# A nanobody against a DUF7339 protein from Lactococcus lactis

Our target was a DUF7339 family protein from Lactococcus lactis, possibly just one domain of it, and our binder was a nanobody. Every structure and every effect on binding that I describe was computed, and none was measured.

Here is the target: MTPTEFWMKLEIELANDNMTVAHFLRDIKSKGVTTNIWPYRASKDYPPVSLLKIVDKYFTEDEIYEICKLADRTDHENFALTLHPSKECIDRQRMRRRIKRNIN

And here is the starting nanobody, numbered sequentially rather than by an antibody scheme: QVQLQESGGGLVQAGGSLRLSCAASGRTFDIAYMAWFRQTPGKEREFVAAILLTTDFTLYADSVKGRLTISRGNAKNTVSLQMNVLKPDDTAVYYCAAASDTPNSAEWYWGQGTQVTVSS

Predicted starting complex, target first:
Amino acid sequence: MTPTEFWMKLEIELANDNMTVAHFLRDIKSKGVTTNIWPYRASKDYPPVSLLKIVDKYFTEDEIYEICKLADRTDHENFALTLHPSKECIDRQRMRRRIKRNIN
Amino acid sequence: QVQLQESGGGLVQAGGSLRLSCAASGRTFDIAYMAWFRQTPGKEREFVAAILLTTDFTLYADSVKGRLTISRGNAKNTVSLQMNVLKPDDTAVYYCAAASDTPNSAEWYWGQGTQVTVSS
Repeated sequence: MTPTEFWMKLEIELANDNMTVAHFLRDIKSKGVTTNIWPYRASKDYPPVSLLKIVDKYFTEDEIYEICKLADRTDHENFALTLHPSKECIDRQRMRRRIKRNIN
Repeated sequence: QVQLQESGGGLVQAGGSLRLSCAASGRTFDIAYMAWFRQTPGKEREFVAAILLTTDFTLYADSVKGRLTISRGNAKNTVSLQMNVLKPDDTAVYYCAAASDTPNSAEWYWGQGTQVTVSS
């Protein structure tokens, strides 16, 4: 799942819940999350870990794990260690990284 | 600023097929995603299918996987929903929707809907 695919799916899930992005931001703020996600959405960047911790209503652990592995950043890798992805998901990510290394 | 026009709705027998189309007009330069939603009276609107216009990445609701297919149409800013093996439970108003890729836009544009009725 690329960053653009993540934001597309999140916005679809919010629309399916009759929520706007503004409503979603208000909802997560009431739950103690103050991260400004607008810059990440605007640039179609990988979502911050603070957002990934609270989107379990809309994304599976396999999807969140994949996003973390694709982002390939220290915080995302550390967060990925706390997840419980399926064996198939783990094996898929290991194979992707082996292929990426061999191409370089 | 974006207008969406659905077409292709109608009455069809159970097990039959139907093809919906949606054309976007107006300020369409920034449209990144197009989608289909549906709604039956007295129920919440539900997601059906979506397509990312830059890469052809698609998403489907579990209830429609293998039966409904979203694709780009032949004309620019057009999407289609091919509906196969239709069931009475597929009876709904089908809405086309589009989401912009602009940094300041967080809104979906919606069509007026097209009725699909599946009879026994």

The site was mostly helical. One stretch of the target, from T4 to N16, presented hydrophobic M8 and I12 among charged residues such as E5, K9, E11 and E13. Further along the chain came V21, W38, R41 and the loop residue K44. The nanobody laid CDR1, CDR2 and part of its framework against the first stretch, while CDR3 also reached the later residues. A script chose the mutations, applying each set to the best design so far.

## Along the helix at K9 and M8

The first step was L59Y/S105G. The binder's L59, in CDR2, rested against the target's K9, and S105, in CDR3, just grazed R41. Against the starting design, the pair was predicted to make a better binder, and both mutations were kept. Y59 still lay against K9 and now hydrogen-bonded to it, G105 made only light contacts, and the binder's D101 gained a salt bridge to R41, although a few other contacts were lost. Either the new hydroxyl or a more adaptable CDR3 could have helped.

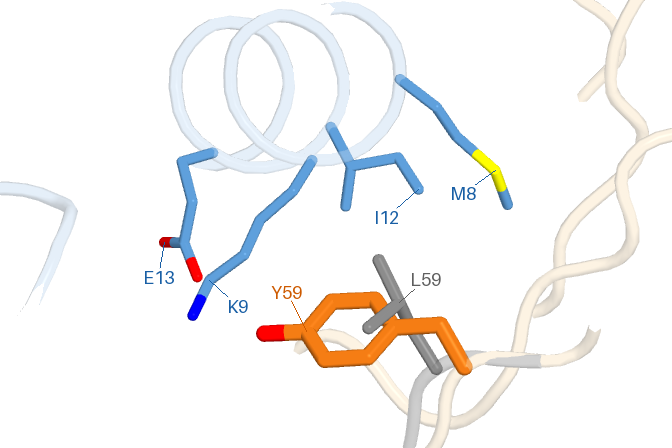
L59Y near the target's M8, K9, I12 and E13, with the old side chain gray, the new one orange and target residues blue. Throughout, dashed lines are the polar contacts of just the one model drawn; a bond that most other predictions lack is treated as absent in the text.

Next came I51F/Y59K, both in CDR2. I51 hardly reached the target's M8, while Y59 had its hydrogen bond to K9. Modelled in complex, this variant seemed a weaker binder, and it was dropped. F51 remained marginal, but K59 put a positive charge close to K9. Repulsion is the likely reason, though I51F was never tested alone.

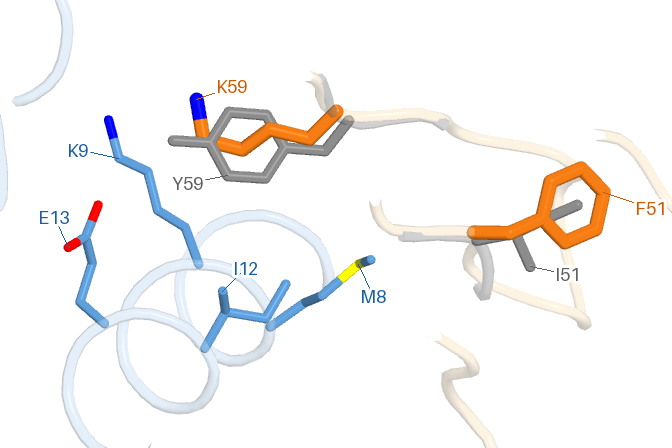
Y59K and I51F, with the target's M8, K9, I12 and E13.

Then we had Y33F, in CDR1, where the tyrosine lay on the target's M8 and by now hydrogen-bonded to E11. The nanobody carrying it was predicted to outperform the best design so far, so F33 stayed. The ring now touched both M8 and I12, and the binder's A50 regained contact with I12. Removing the hydroxyl cost a hydrogen bond, but probably let the ring settle better onto this hydrophobic patch.

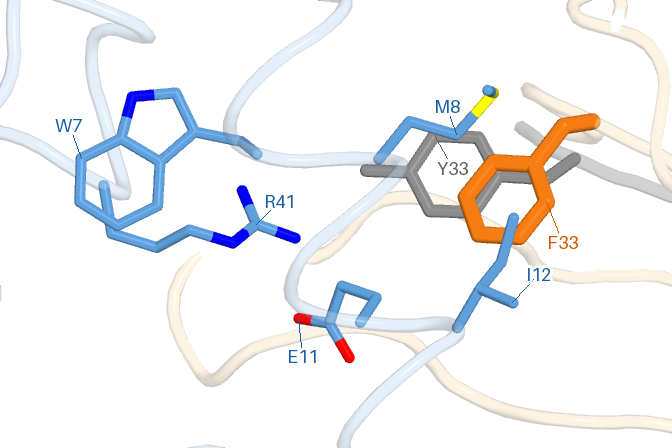
Y33F among the target's W7, M8, E11, I12 and R41.

The following step, L52R, replaced a CDR2 leucine that sat against the target's T4 and M8. Compared with the best design so far, it was predicted to give a poorer binder, and leucine remained. Arginine preserved both contacts but brought its charge near the target's K44. I would infer that a charged group suited this partly hydrophobic spot poorly, especially beside a like charge.

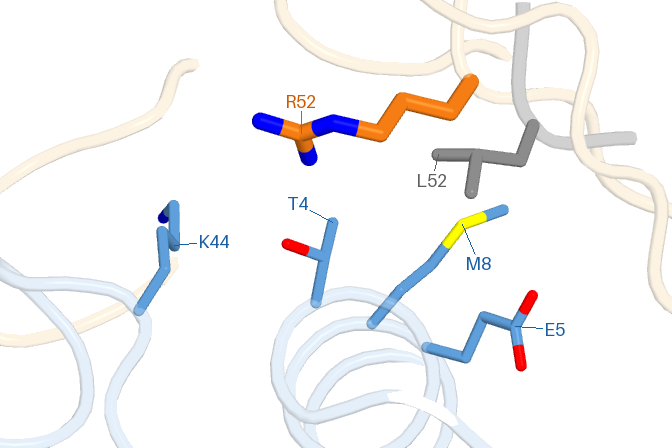
L52R beside the target's T4, E5, M8 and K44.

## Around E11, W38 and the neighbouring patch

In CDR3, A106P changed an alanine that touched the target's E11 and hydrogen-bonded to it through the backbone. The modelled variant appeared to bind more strongly, and proline was carried forward. P106 stayed against E11 without the hydrogen bond, and the binder's W108 lost its own contact with E11. The contacts do not explain the gain; perhaps proline stiffened the loop in a useful shape.

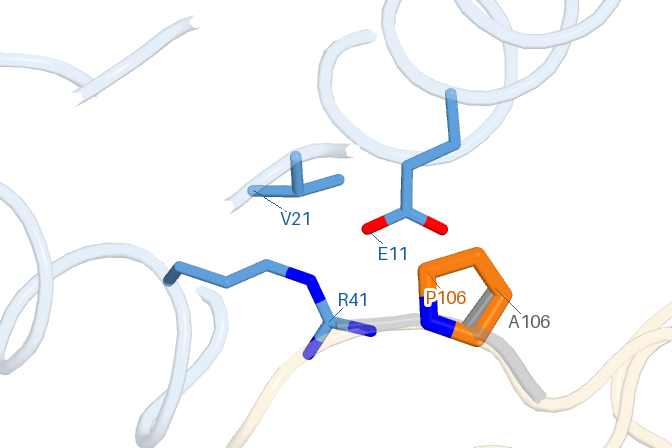
A106P with the target's E11, V21 and R41.

Y59F/G105L/W108L came next. Y59 lay along the target's K9 and I12, with its hydrogen bond now going to E13. G105 brushed W38 and R41, and CDR3's W108 covered I12 and A15. This nanobody was predicted to underperform the best design so far and was set aside. L105 reached W7, E11, V21, F24 and W38, but F59 had no hydrogen bond and L108 scarcely met A15. New hydrophobic contact was not enough, possibly because losing the large tryptophan outweighed it.

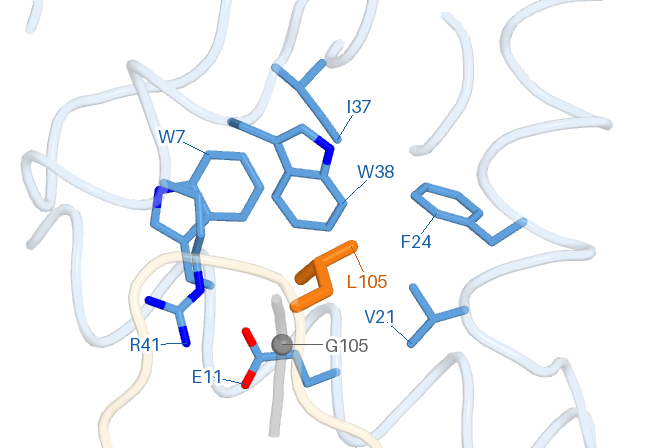
G105L with the target's W7, E11, V21, F24, I37, W38 and R41.

Then came L52E/D101L/G105D. L52 touched the target's T4 and M8, D101 in CDR3 formed salt bridges with R41 and K44, and G105 lay lightly by W38 and R41. The prediction was a far poorer binder, and we kept none of it. The pose shifted: E52 paired with K44, L101 and D105 made only glancing contacts, and framework F47 lost its hold on N16. The new salt bridge apparently could not compensate for removing both D101's charge and L52's hydrophobic contact.

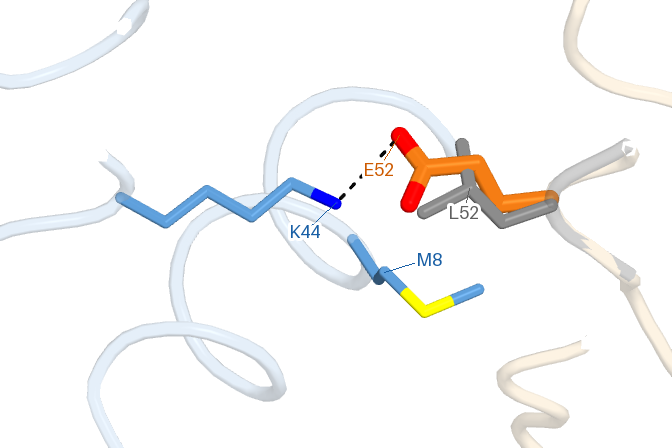
L52E with the target's M8 and K44, the old binder laid onto the new pose.

F33P returned us to the CDR1 ring lying across the target's M8 and I12. In the model, this variant looked a much weaker binder, so phenylalanine stayed. Proline reached M8 but not I12. It probably left the patch poorly covered, and may also have strained the backbone.

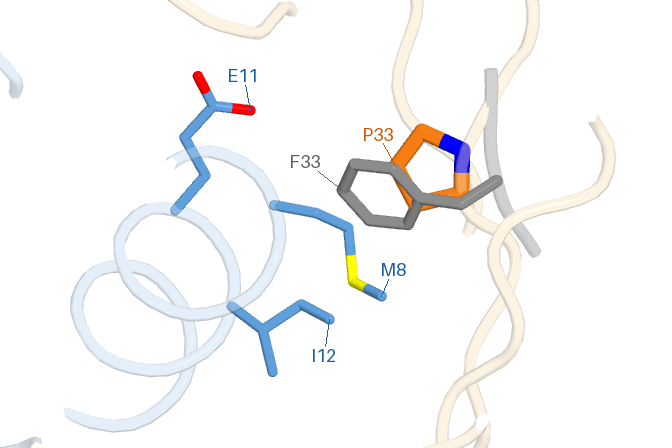
F33P with the target's M8, E11 and I12.

## The flanks at E5 and W38, and the patch between

The next step was D56G/F57Y/N104Y. In CDR2, D56 had no lasting contact with the target and F57 leaned on E5; in CDR3, N104 only skimmed W38. This nanobody was expected to outperform the best design so far, and all three mutations were adopted. G56 still made no lasting contact and Y57 stayed on E5, while Y104 settled against W38 and the binder's P103 regained A42. The aromatic contact with W38 is an appealing explanation, but no variant isolated it.

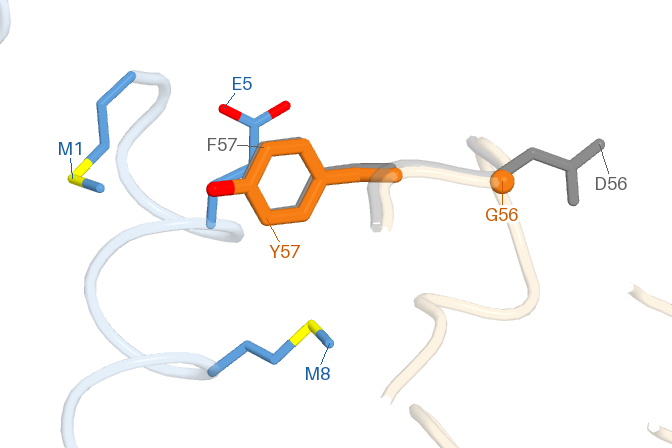
F57Y and D56G with the target's M1, E5 and M8.

We then had F33M/T55S/T102E. F33 covered the target's M8 and I12, T55 in CDR2 made no steady contact, and T102 in CDR3 hydrogen-bonded to R41 through its backbone. Together they were predicted to leave a far poorer binder, and were discarded. Each new residue did much what the old one had, although the binder's L52 lost T4 and P103 lost A42. The contacts say little about so large a drop; flexible methionine may have been a poor substitute for a flat ring.

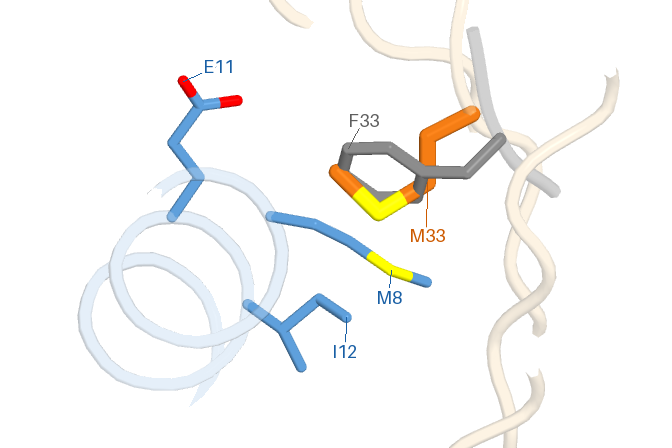
F33M with the target's M8, E11 and I12.

L52M/Y57N changed two CDR2 residues, the leucine on the target's T4 and M8 and the tyrosine on E5. This variant seemed a much weaker binder when modelled, and it too was dropped. No reliable arrangement of the complex emerged, so I cannot describe new contacts. Disturbing both residues may have loosened the grip on this end of the helix.

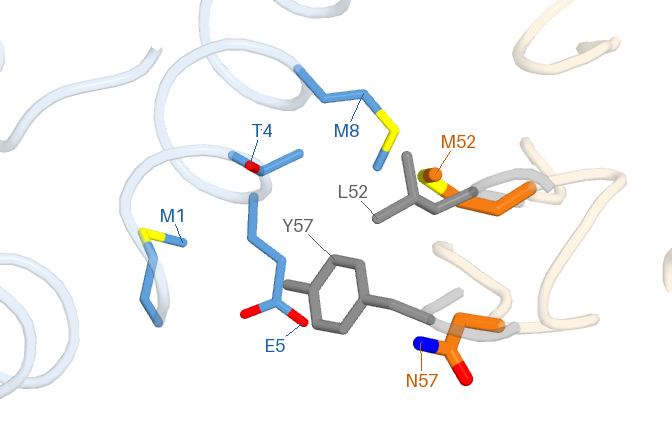
L52M and Y57N with the target's M1, T4, E5 and M8.

Next was F33Y/L52Y/G105T. F33 lay on the target's M8 and I12, L52 on T4 and M8, and G105 lightly by E11, V21, W38 and R41. The nanobody was predicted to fall far short of the best design so far, which stood. Y33 recovered its hydrogen bond to E11 and Y52 kept leucine's contacts, but T105 only grazed W38, and Y104 came away from it. Tyrosine at 33 had already fared less well than phenylalanine, and threonine may also have displaced CDR3.

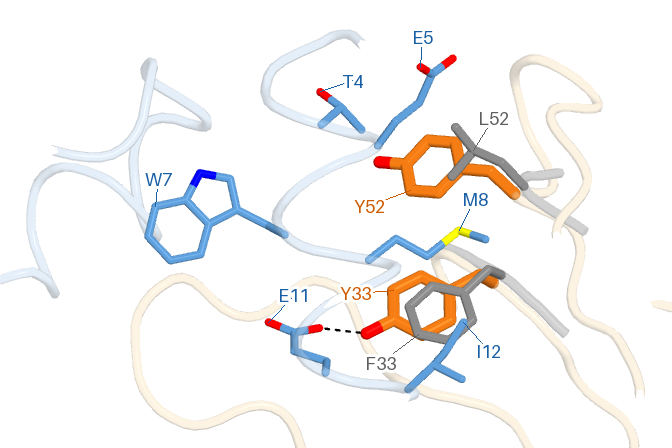
F33Y and L52Y with the target's T4, E5, W7, M8, E11 and I12.

F33W, on its own, enlarged the ring over the target's M8 and I12. Against the best design so far, it was predicted to give a poorer binder and was not kept. Tryptophan touched the same residues, so the contacts do not explain the loss. Taken with the other variants here, it suggests a close fit for phenylalanine's size and shape.

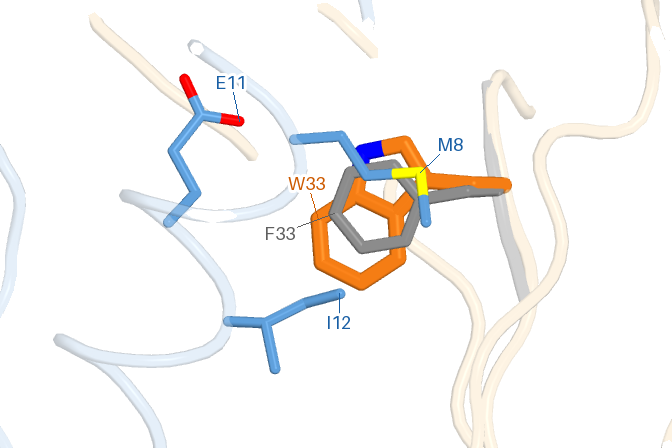
F33W with the target's M8, E11 and I12.

## The helix from E5 to A15

Y57L/G105K replaced the tyrosine on the target's E5 and the glycine lying loosely near E11, V21, W38 and R41. The modelled variant appeared to bind far more weakly and was abandoned. Its placement on the target was too uncertain for reading contacts. Losing the ring at 57 could have mattered, as could putting a long, positive side chain near R41.

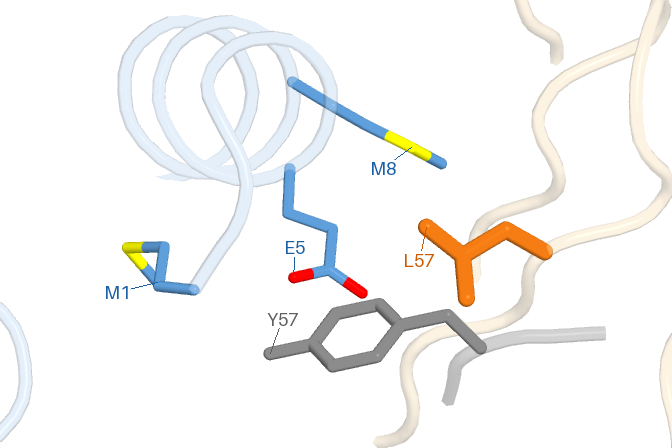
Y57L with the target's M1, E5 and M8.

Then came Y59I, where tyrosine lay along the target's K9, I12 and E13 and hydrogen-bonded to E13. This nanobody was predicted to roughly match the best design so far, so tyrosine stayed. Isoleucine touched M8 and K9, and framework R45 gained a hydrogen bond to N18. Tyrosine's hydrogen bond therefore seemed dispensable, with a different hydrophobic fit serving about as well.

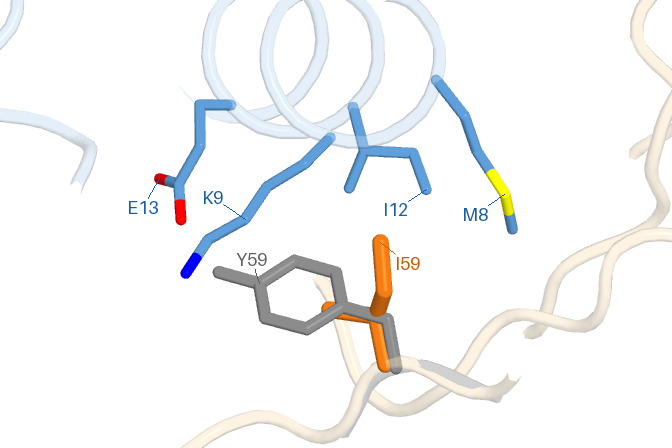
Y59I with the target's M8, K9, I12 and E13.

Y59L/Y104G/W108F changed that same tyrosine, along with Y104 on the target's W38 and W108 on A15. The prediction was a far poorer binder, and the mutations were not retained. The model gave no trustworthy binding position. Since isoleucine had been tolerated at 59, I suspect the shrinking of the two CDR3 aromatics, though leucine's share cannot be separated out.

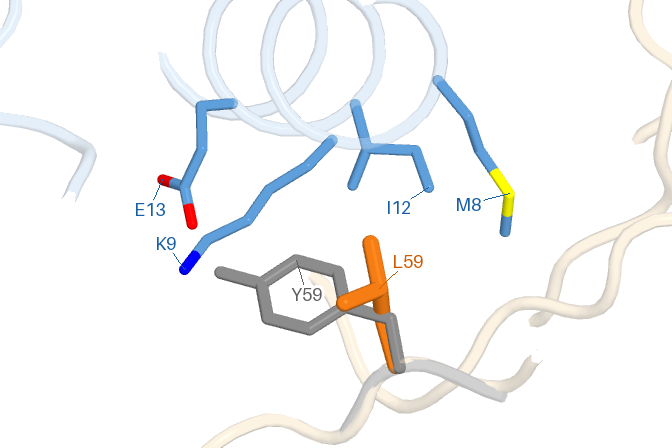
Y59L with the target's M8, K9, I12 and E13, the variant laid onto the earlier design's pose.

## What this surface asks of a binder

The best design overall carried Y33F/D56G/F57Y/L59Y/N104Y/S105G/A106P. It was predicted to bind far better than the start, with a confidently modelled interface.

Here is its sequence: QVQLQESGGGLVQAGGSLRLSCAASGRTFDIAFMAWFRQTPGKEREFVAAILLTTGYTYYADSVKGRLTISRGNAKNTVSLQMNVLKPDDTAVYYCAAASDTPYGPEWYWGQGTQVTVSS

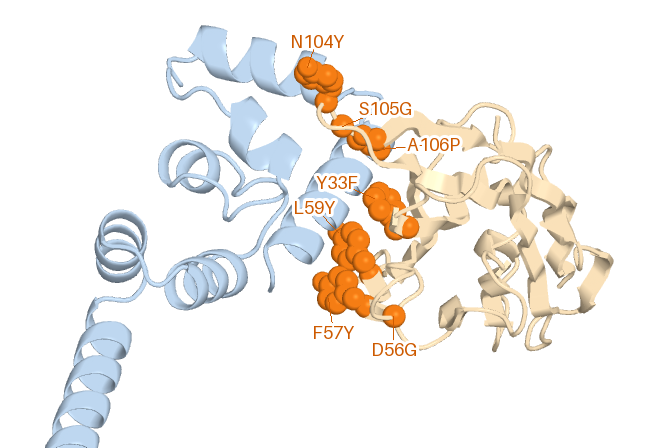
The whole final complex, with the target pale blue, the binder pale orange and side chains that differ from the start as orange spheres.

The predictions favored hydrophobic cover for the target's M8 and I12, with phenylalanine at binder position 33 and leucine at 52. Position 59 accepted tyrosine or isoleucine beside K9, and proline was preferred at 106, against E11. Framework F37, E44, R45 and F47 met the target around A15, N16 and N18, but were never varied.

On the weaker evidence of combined mutations, the predictions also favored aromatics at 57, 104 and 108, facing E5, W38 and A15, along with glycine at 105 and an aspartate at 101 to pair with R41 and K44. They argued against positive charge near the target's K9 or K44, against replacing F33 with anything else tried, and against assuming that an extra hydrogen bond or a broader contact must make a better binder.